# Side-chain edits to a nanobody against a YjgF-like protein

The surface covered by this nanobody was made of loops on a YjgF-like protein from the fungal group leotiomyceta. One loop offered exposed backbone and a mixture of charged, polar and nonpolar side chains, and another, near the C-terminus, added an aspartate, an asparagine and a leucine.

Target sequence: MASQLINPSTVHPPRPTYSHIQTIQISPTSTLVTIAGQIGMEPETKTVPSTFAGQVQVALANLGRCLAAVGATPANIIKTTHFVVNLDPQDTSRAEAYLKFIGDHRPPSTLLGVAALADPNLLYEVEAMAIVHH

Starting nanobody: EVQLLESGGGEVQPGGSLRLSCAASGFTFSDYNMSWYRQAPGKQREWVSTIYPDGGTEYAESVKGRFTISRDNAKNTLYLQMSSLRAEDTAVYYCAKGKGPGPIIVKDDISWGQGTLVTVKP

Backbone model:
């Protein structure tokens, strides 16, 4: 099965311990895509917004950039997992941004409140899996 | 209280080299990531390179293999060795420190130096 690790220039560089994207061809017509957790880091400045809503917007944009790098769109997503520091069930900003990002597609999705992410300034992270048909 | 003072900028021919320095004070230098940014005329400020407390380094793709970031914790000094300079490297170069000790810099919390101009003749 053909496999490839991909770090698109349209997102920030990953830490040395991982890659942003792996593709694995699982059949003659299908490729499995796994995407490492995306954070709200702006690619040009390597900074994050100060607000939760800002970080969600940039993280979802980075997820979109990762999908585009392998010829995918949000419609190809088969699973998402969302990690939120200090999850507030009354805050609708993540849900609204995600619905705009995912469009009419409704893949399985997990939402977790977490004590912390890898840096105290990170408030949101999202990972995804996708299938690309070719 | 945080002070970052860049030096070493100047005019250079294409293919030339320069070494930038940033003298730091007002914080425990060895505990922090330190970064270089640059701003070309009419463009937004962009990240160039970061060095971590453990000595690990990261570079923007546009400078990888040509620029080397380093630090001297005993002198509280950050360096950028630039080689194989190109016209597109012309910019004001800024030394930068984030507010917190973690590796992630919040956009509005950066402490900046005043910058040093690097001009690569066309």
């Amino acid at each position: 099965m053909a496999s490839q690790l991909i770090n698109p220039s349209t997102v920030h560089p990953p830490r040395p311990t991982y890659s942003h994207i792996q593709t694995i061809q699982i059949s003659p017509t299908s490729t499995l895509v796994t995407i490492a957790g995306q954070i709200g880091m702006e690619p040009e400045t390597k900074t994050v917004p100060s607000t939760f809503a800002g970080q969600v917007q940039v993280a979802l944009a980075n997820l979109g950039r990762c999908l585009a790098a392998v010829g995918a769109t949000p419609a190809n997503i088969i699973k998402t997992t969302h990690f939120v520091v200090n999850l507030d069930p009354q805050d609708t900003s993540r849900a609204e941004a995600y619905l705009k990002f995912i469009g009419d597609h409704r893949p399985p999705s997990t939402l977790l409140g977490v004590a912390a992410l890898a840096d105290p300034n990170l408030l949101y992270e999202v990972e995804a899996m996708a299938i690309v048909h070719h | 209280e945080v002070q970052l003072l860049e030096s070493g900028g100047g005019e250079v021919q294409p293919g030339g080299s320069l070494r930038l320095s940033c003298a730091a004070s007002g914080f425990t230098f060895s505990d922090y990531n330190m970064s270089w940014y640059r701003q070309a005329p009419g463009k937004q400020r962009e990240w160039v390179s970061t060095i971590y407390p453990d000595g690990g380094t990261e570079y923007a793709e546009s400078v990888k293999g040509r620029f080397t970031i380093s630090r001297d914790n005993a002198k509280n000094t950050l360096y950028l060795q630039m080689s194989s300079l190109r016209a597109e490297d012309t910019a004001v170069y800024y030394c930068a420190k984030g507010k917190g000790p973690g590796p992630i810099i919040v956009k509005d919390d950066i402490s900046w130096g005043q910058g040093t101009l690097v001009t690569v003749k066309p």

Residues are numbered sequentially along each chain, without an antibody numbering scheme. In the starting model, the binder's framework residues Y37 and W47 lay against target residues E44 to K46, and its CDR2 residue E58 paired with target K46. Binder residues P103 to K107, in CDR3, ran alongside target T47 to S50 and reached across to target D119, N121 and L122.

However plausible they seem, all structures and binding effects here were computed, not measured. Each step edited the incumbent, meaning the best binder up to that point, and was compared with it.

1. I105->P, in CDR3, ranked worse than the starting design. The isoleucine had rested against target T47 and made a main-chain hydrogen bond with target V48. The variant could not be placed reliably, but proline lacks an amide hydrogen and restricts the backbone, so it may have disturbed that pairing.

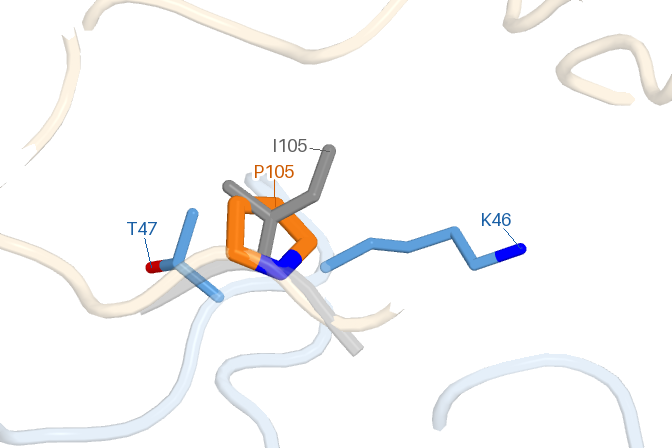
I105->P beside target K46 and T47, with the old side chain in gray, the new one in orange and target residues in blue. Throughout, dashed lines are the polar contacts of just the one model drawn; the description keeps to bonds found in a majority of the models.

2. With I104->L, predicted affinity fell sharply. This CDR3 isoleucine had nestled among target M41, V48, D119, N121 and L122, bridging both loops. No dependable pose emerged for leucine, which has the same size but branches farther from the backbone, suggesting that shape mattered here.

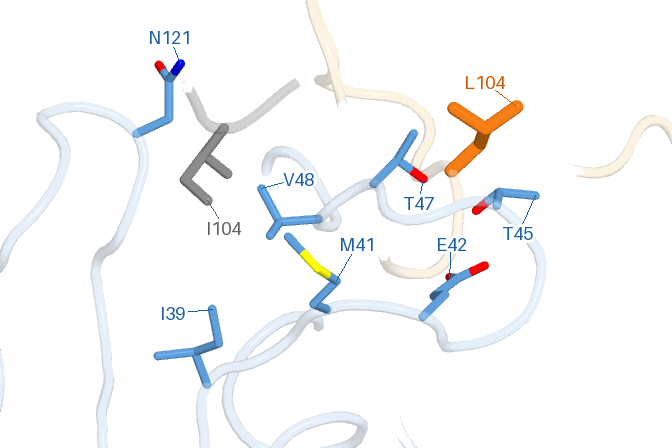
I104->L laid onto the incumbent's pose, near target M41, V48 and N121.

3. V106->M was computed to be unfavorable. Valine had sat against target S50 and N121, and the variant's placement was uncertain. A long, flexible methionine may have been a poor substitute for a compact side chain between these polar residues.

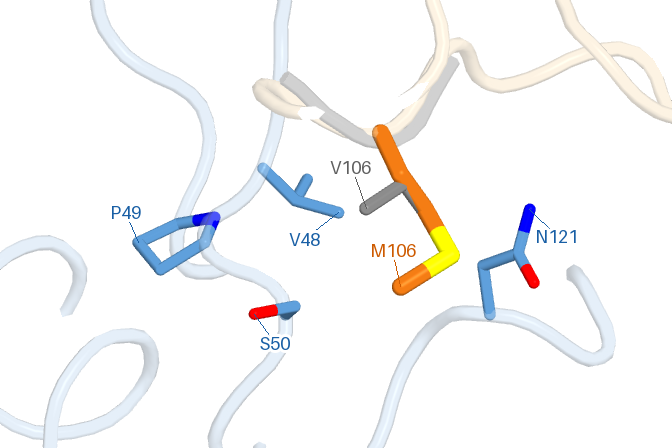
V106->M with target V48, P49, S50 and N121.

4. I104->R came out far behind in the prediction. Isoleucine's neighbors had included the nonpolar target residues M41, V48 and L122, where a long, charged side chain would probably be costly to bury. There was no trustworthy pose to confirm this.

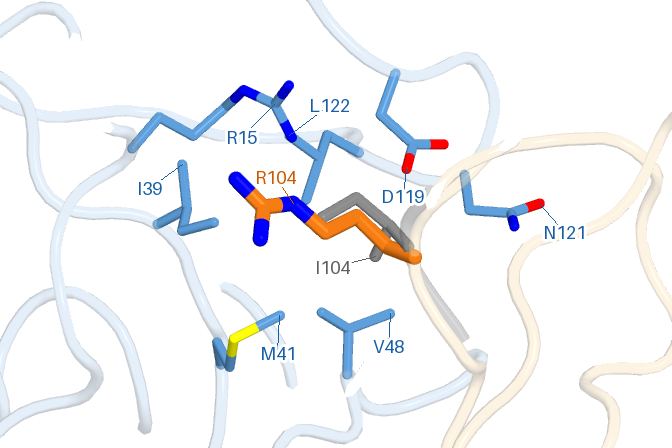
I104->R among target M41, V48, D119, N121 and L122.

5. E58->W, in CDR2, was predicted to be harmful. It removed the carboxylate that had formed a salt bridge with target K46, and the model settled on no clear arrangement. Either the lost charge or the added bulk could have been responsible.

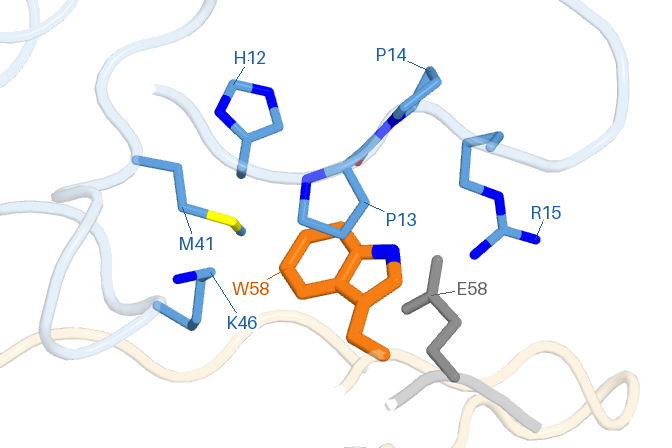
E58->W near target H12 to R15, M41 and K46.

6. Predicted affinity rose with D108->E, and this variant became the incumbent. The CDR3 aspartate had made no lasting contact, whereas glutamate lay against target S50 and hydrogen-bonded to its backbone and side chain. The extra methylene apparently brought the same charged group within reach of the serine.

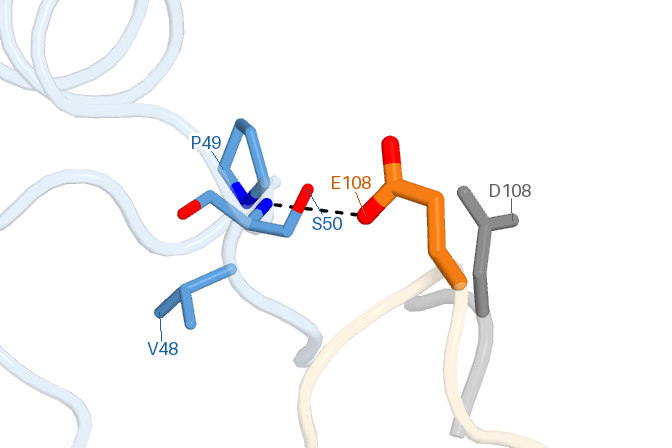
D108->E beside target V48, P49 and S50.

7. G102->S ranked better and was carried forward. The CDR3 glycine had only grazed target D119, while serine formed hydrogen bonds with target D119 and N121. A small hydroxyl suits such polar partners, and replacing glycine may also have steadied the loop.

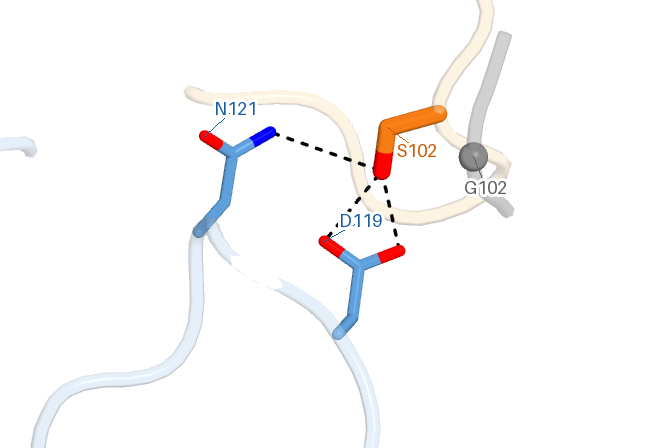
G102->S with target D119 and N121.

8. M34->I + D109->E came out ahead in the prediction, and both edits joined the incumbent. Neither position, in CDR1 and CDR3 respectively, touched the target consistently before or after. The contacts therefore did not explain the gain, and neither edit could be credited alone.

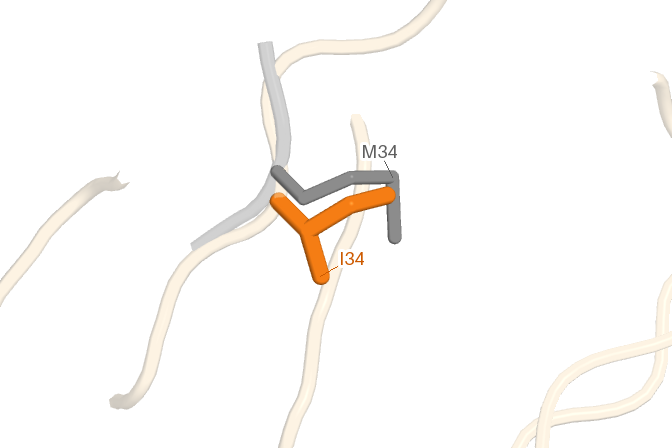
M34->I, with no target residue close enough to be drawn.

9. I104->N + K107->R was computed to be strongly unfavorable. In the incumbent, binder I104 had fitted against target V48, D119, N121 and L122, and binder K107 had formed a salt bridge with target E42. The variant lacked a reliable pose. Earlier steps made the loss of isoleucine the likelier cause, although the edits were not separated.

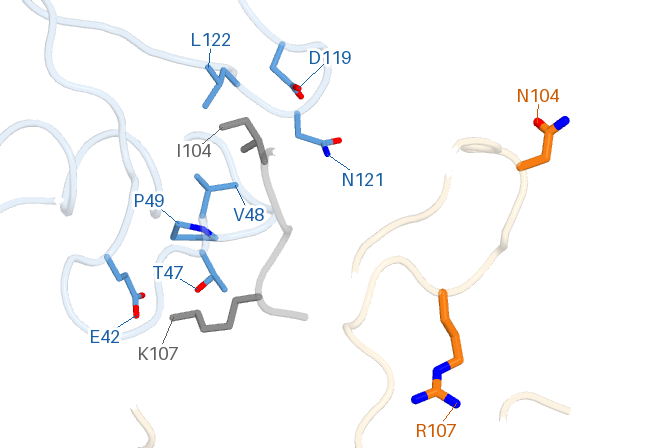
I104->N + K107->R laid onto the incumbent's pose, near target E42, V48, D119, N121 and L122.

10. K107->L ranked worse. Leucine kept the main-chain hydrogen bond with target V48, but gave up the salt bridge to target E42 and leaned on target T47 instead. The new contact brought no net benefit, and this step alone could not distinguish the cost of removing lysine from that of accommodating leucine.

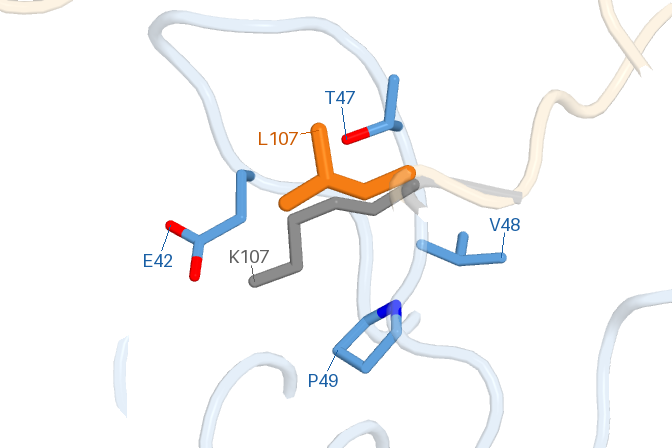
K107->L with target E42, T47, V48 and P49.

11. I104->L, tried again on the updated incumbent, lowered predicted affinity steeply. This time there was a pose to inspect: leucine still met target V48, D119 and L122, and its backbone still bonded to target N121. It gained contact with target M41 but no longer packed against N121. So modest a rearrangement did not fully explain the large penalty, though it was consistent with a need for isoleucine's exact shape.

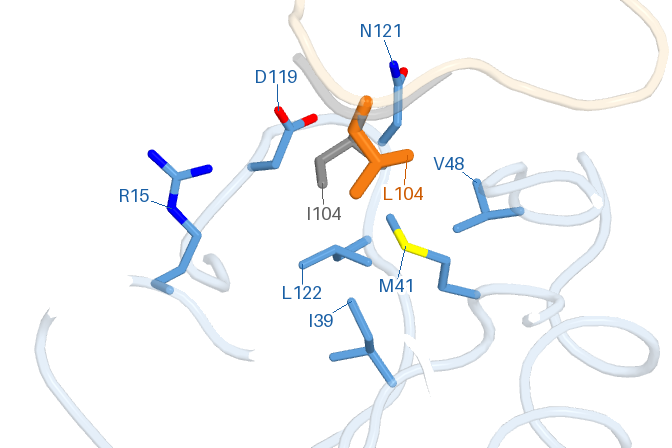
I104->L surrounded by target M41, V48, D119, N121 and L122.

12. I105->H came out behind in the prediction. Histidine preserved the main-chain bond with target V48 but lost the packing against target T47. Next door, binder I104 exchanged its packing against target N121 for contact with target M41. Taken with the proline result, this suggested that the isoleucine side chain at 105 contributed, perhaps partly by positioning its neighbor.

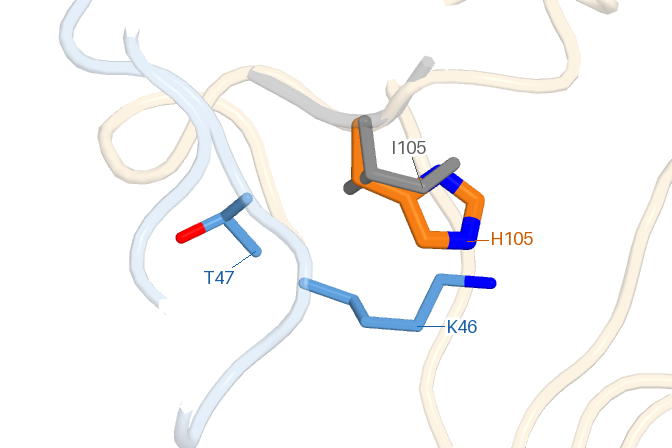
I105->H beside target K46 and T47.

13. E58->R was predicted to be very harmful. The edit replaced the acidic partner of target K46 with a positive charge, and no credible pose was found. Repulsion between like charges could explain why the penalty was heavier than for tryptophan.

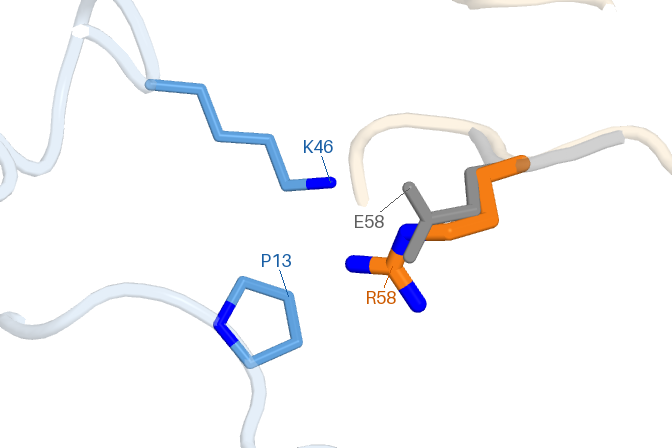
E58->R laid onto the incumbent's pose, with target P13 and K46.

14. P101->S was predicted to be harmless but offered no advantage, so the incumbent stayed. Neither proline nor serine engaged the target steadily at this CDR3 position, and the loop apparently did not depend on the proline ring.

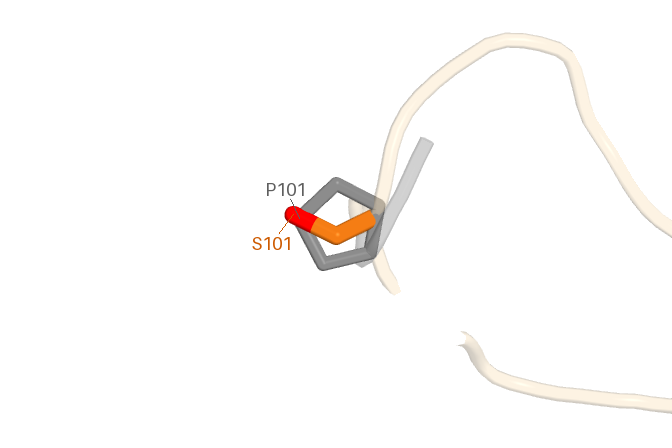
P101->S, with no target residue near enough to be shown.

15. G100->D + K107->A ranked about level with the incumbent and was not kept. Aspartate just brushed target N121, where glycine had made no stable contact. Alanine lost the salt bridge with target E42 while retaining the main-chain bond to target V48. Either both edits were nearly neutral or their effects cancelled.

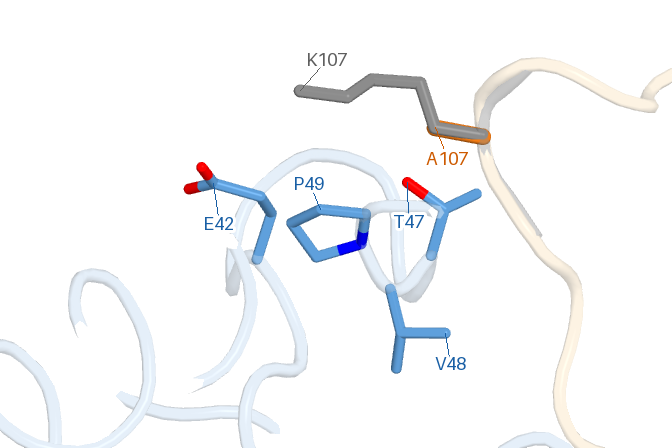
K107->A near target E42, T47, V48 and P49.

16. Predicted affinity fell with E58->Y. The salt bridge to target K46 disappeared, and tyrosine found no steady partner in its place. Since tryptophan, arginine and tyrosine all ranked below glutamate, the simplest inference was that its negative charge mattered.

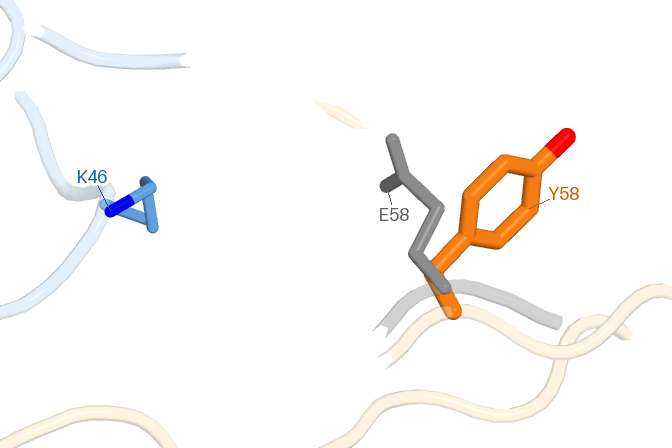
E58->Y beside target K46.

17. S102->N + I110->E ranked far worse. The binder's serine had hydrogen-bonded to target D119, and its I110, also in CDR3, had made only glancing contact with target T47. The variant could not be positioned with confidence. Asparagine may have been too large, or another acid beside binder E108 and E109 may have unsettled the loop, but neither edit was tested alone.

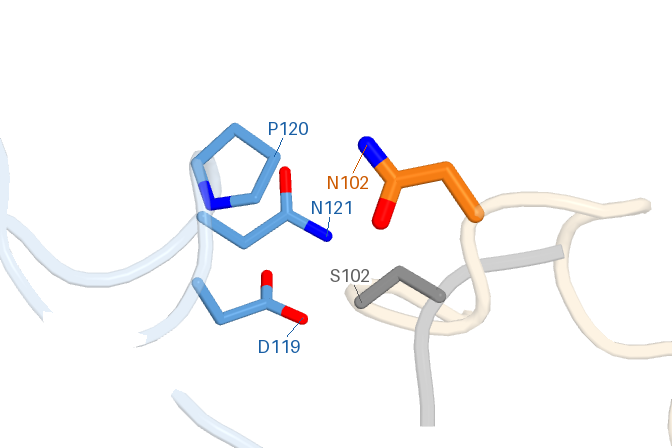
S102->N laid onto the incumbent's pose, with target D119, P120 and N121.

18. K107->A on its own left predicted affinity essentially unchanged and was not adopted. The main-chain bond to target V48 again survived the loss of contact with target E42. The salt bridge thus appeared dispensable, and the penalty in step 10 more likely arose from leucine itself, perhaps from its branched, nonpolar bulk.

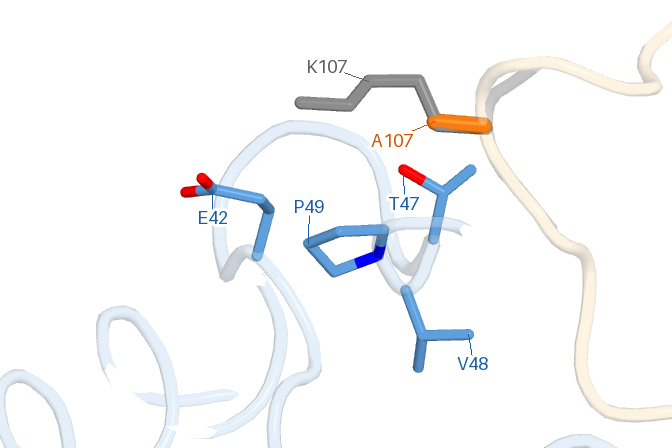
K107->A with target E42, T47, V48 and P49.

The best design overall was the incumbent from step 8, carrying M34->I + G102->S + D108->E + D109->E. It ranked far better than the start, and its interface was predicted with confidence.

Final nanobody: EVQLLESGGGEVQPGGSLRLSCAASGFTFSDYNISWYRQAPGKQREWVSTIYPDGGTEYAESVKGRFTISRDNAKNTLYLQMSSLRAEDTAVYYCAKGKGPSPIIVKEEISWGQGTLVTVKP

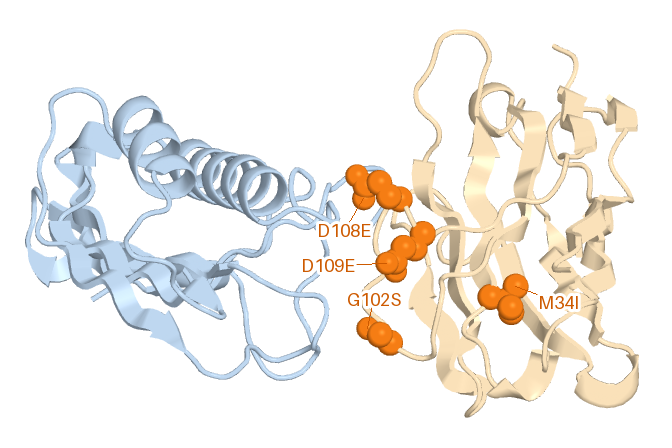
The whole final complex, with the target in pale blue, the binder in pale orange and side chains that differ from the start as orange spheres.

Against this target, the predictions favored a CDR3 with compact, beta-branched, nonpolar side chains at binder positions 104 to 106. I104, between the two target loops, was especially demanding, and even leucine was a costly replacement. Binder I105 and K107 paired through their backbones with target V48, and position 107 accepted lysine or alanine about equally. Binder Y37 and W47 covered target E44 to K46, though their preferences went untested.

Around that core, the predictions favored well-placed polar groups on the binder: glutamate at 58 facing target K46, serine at 102 beside target D119, and glutamate at 108 reaching target S50. Binder I34 and E109 were favored as a pair, for no visible reason at the interface. The predictions argued against aromatic or positive residues at 58, replacing the isoleucine at 104, proline or histidine at 105, methionine at 106, leucine at 107, and asparagine at 102 combined with glutamate at 110.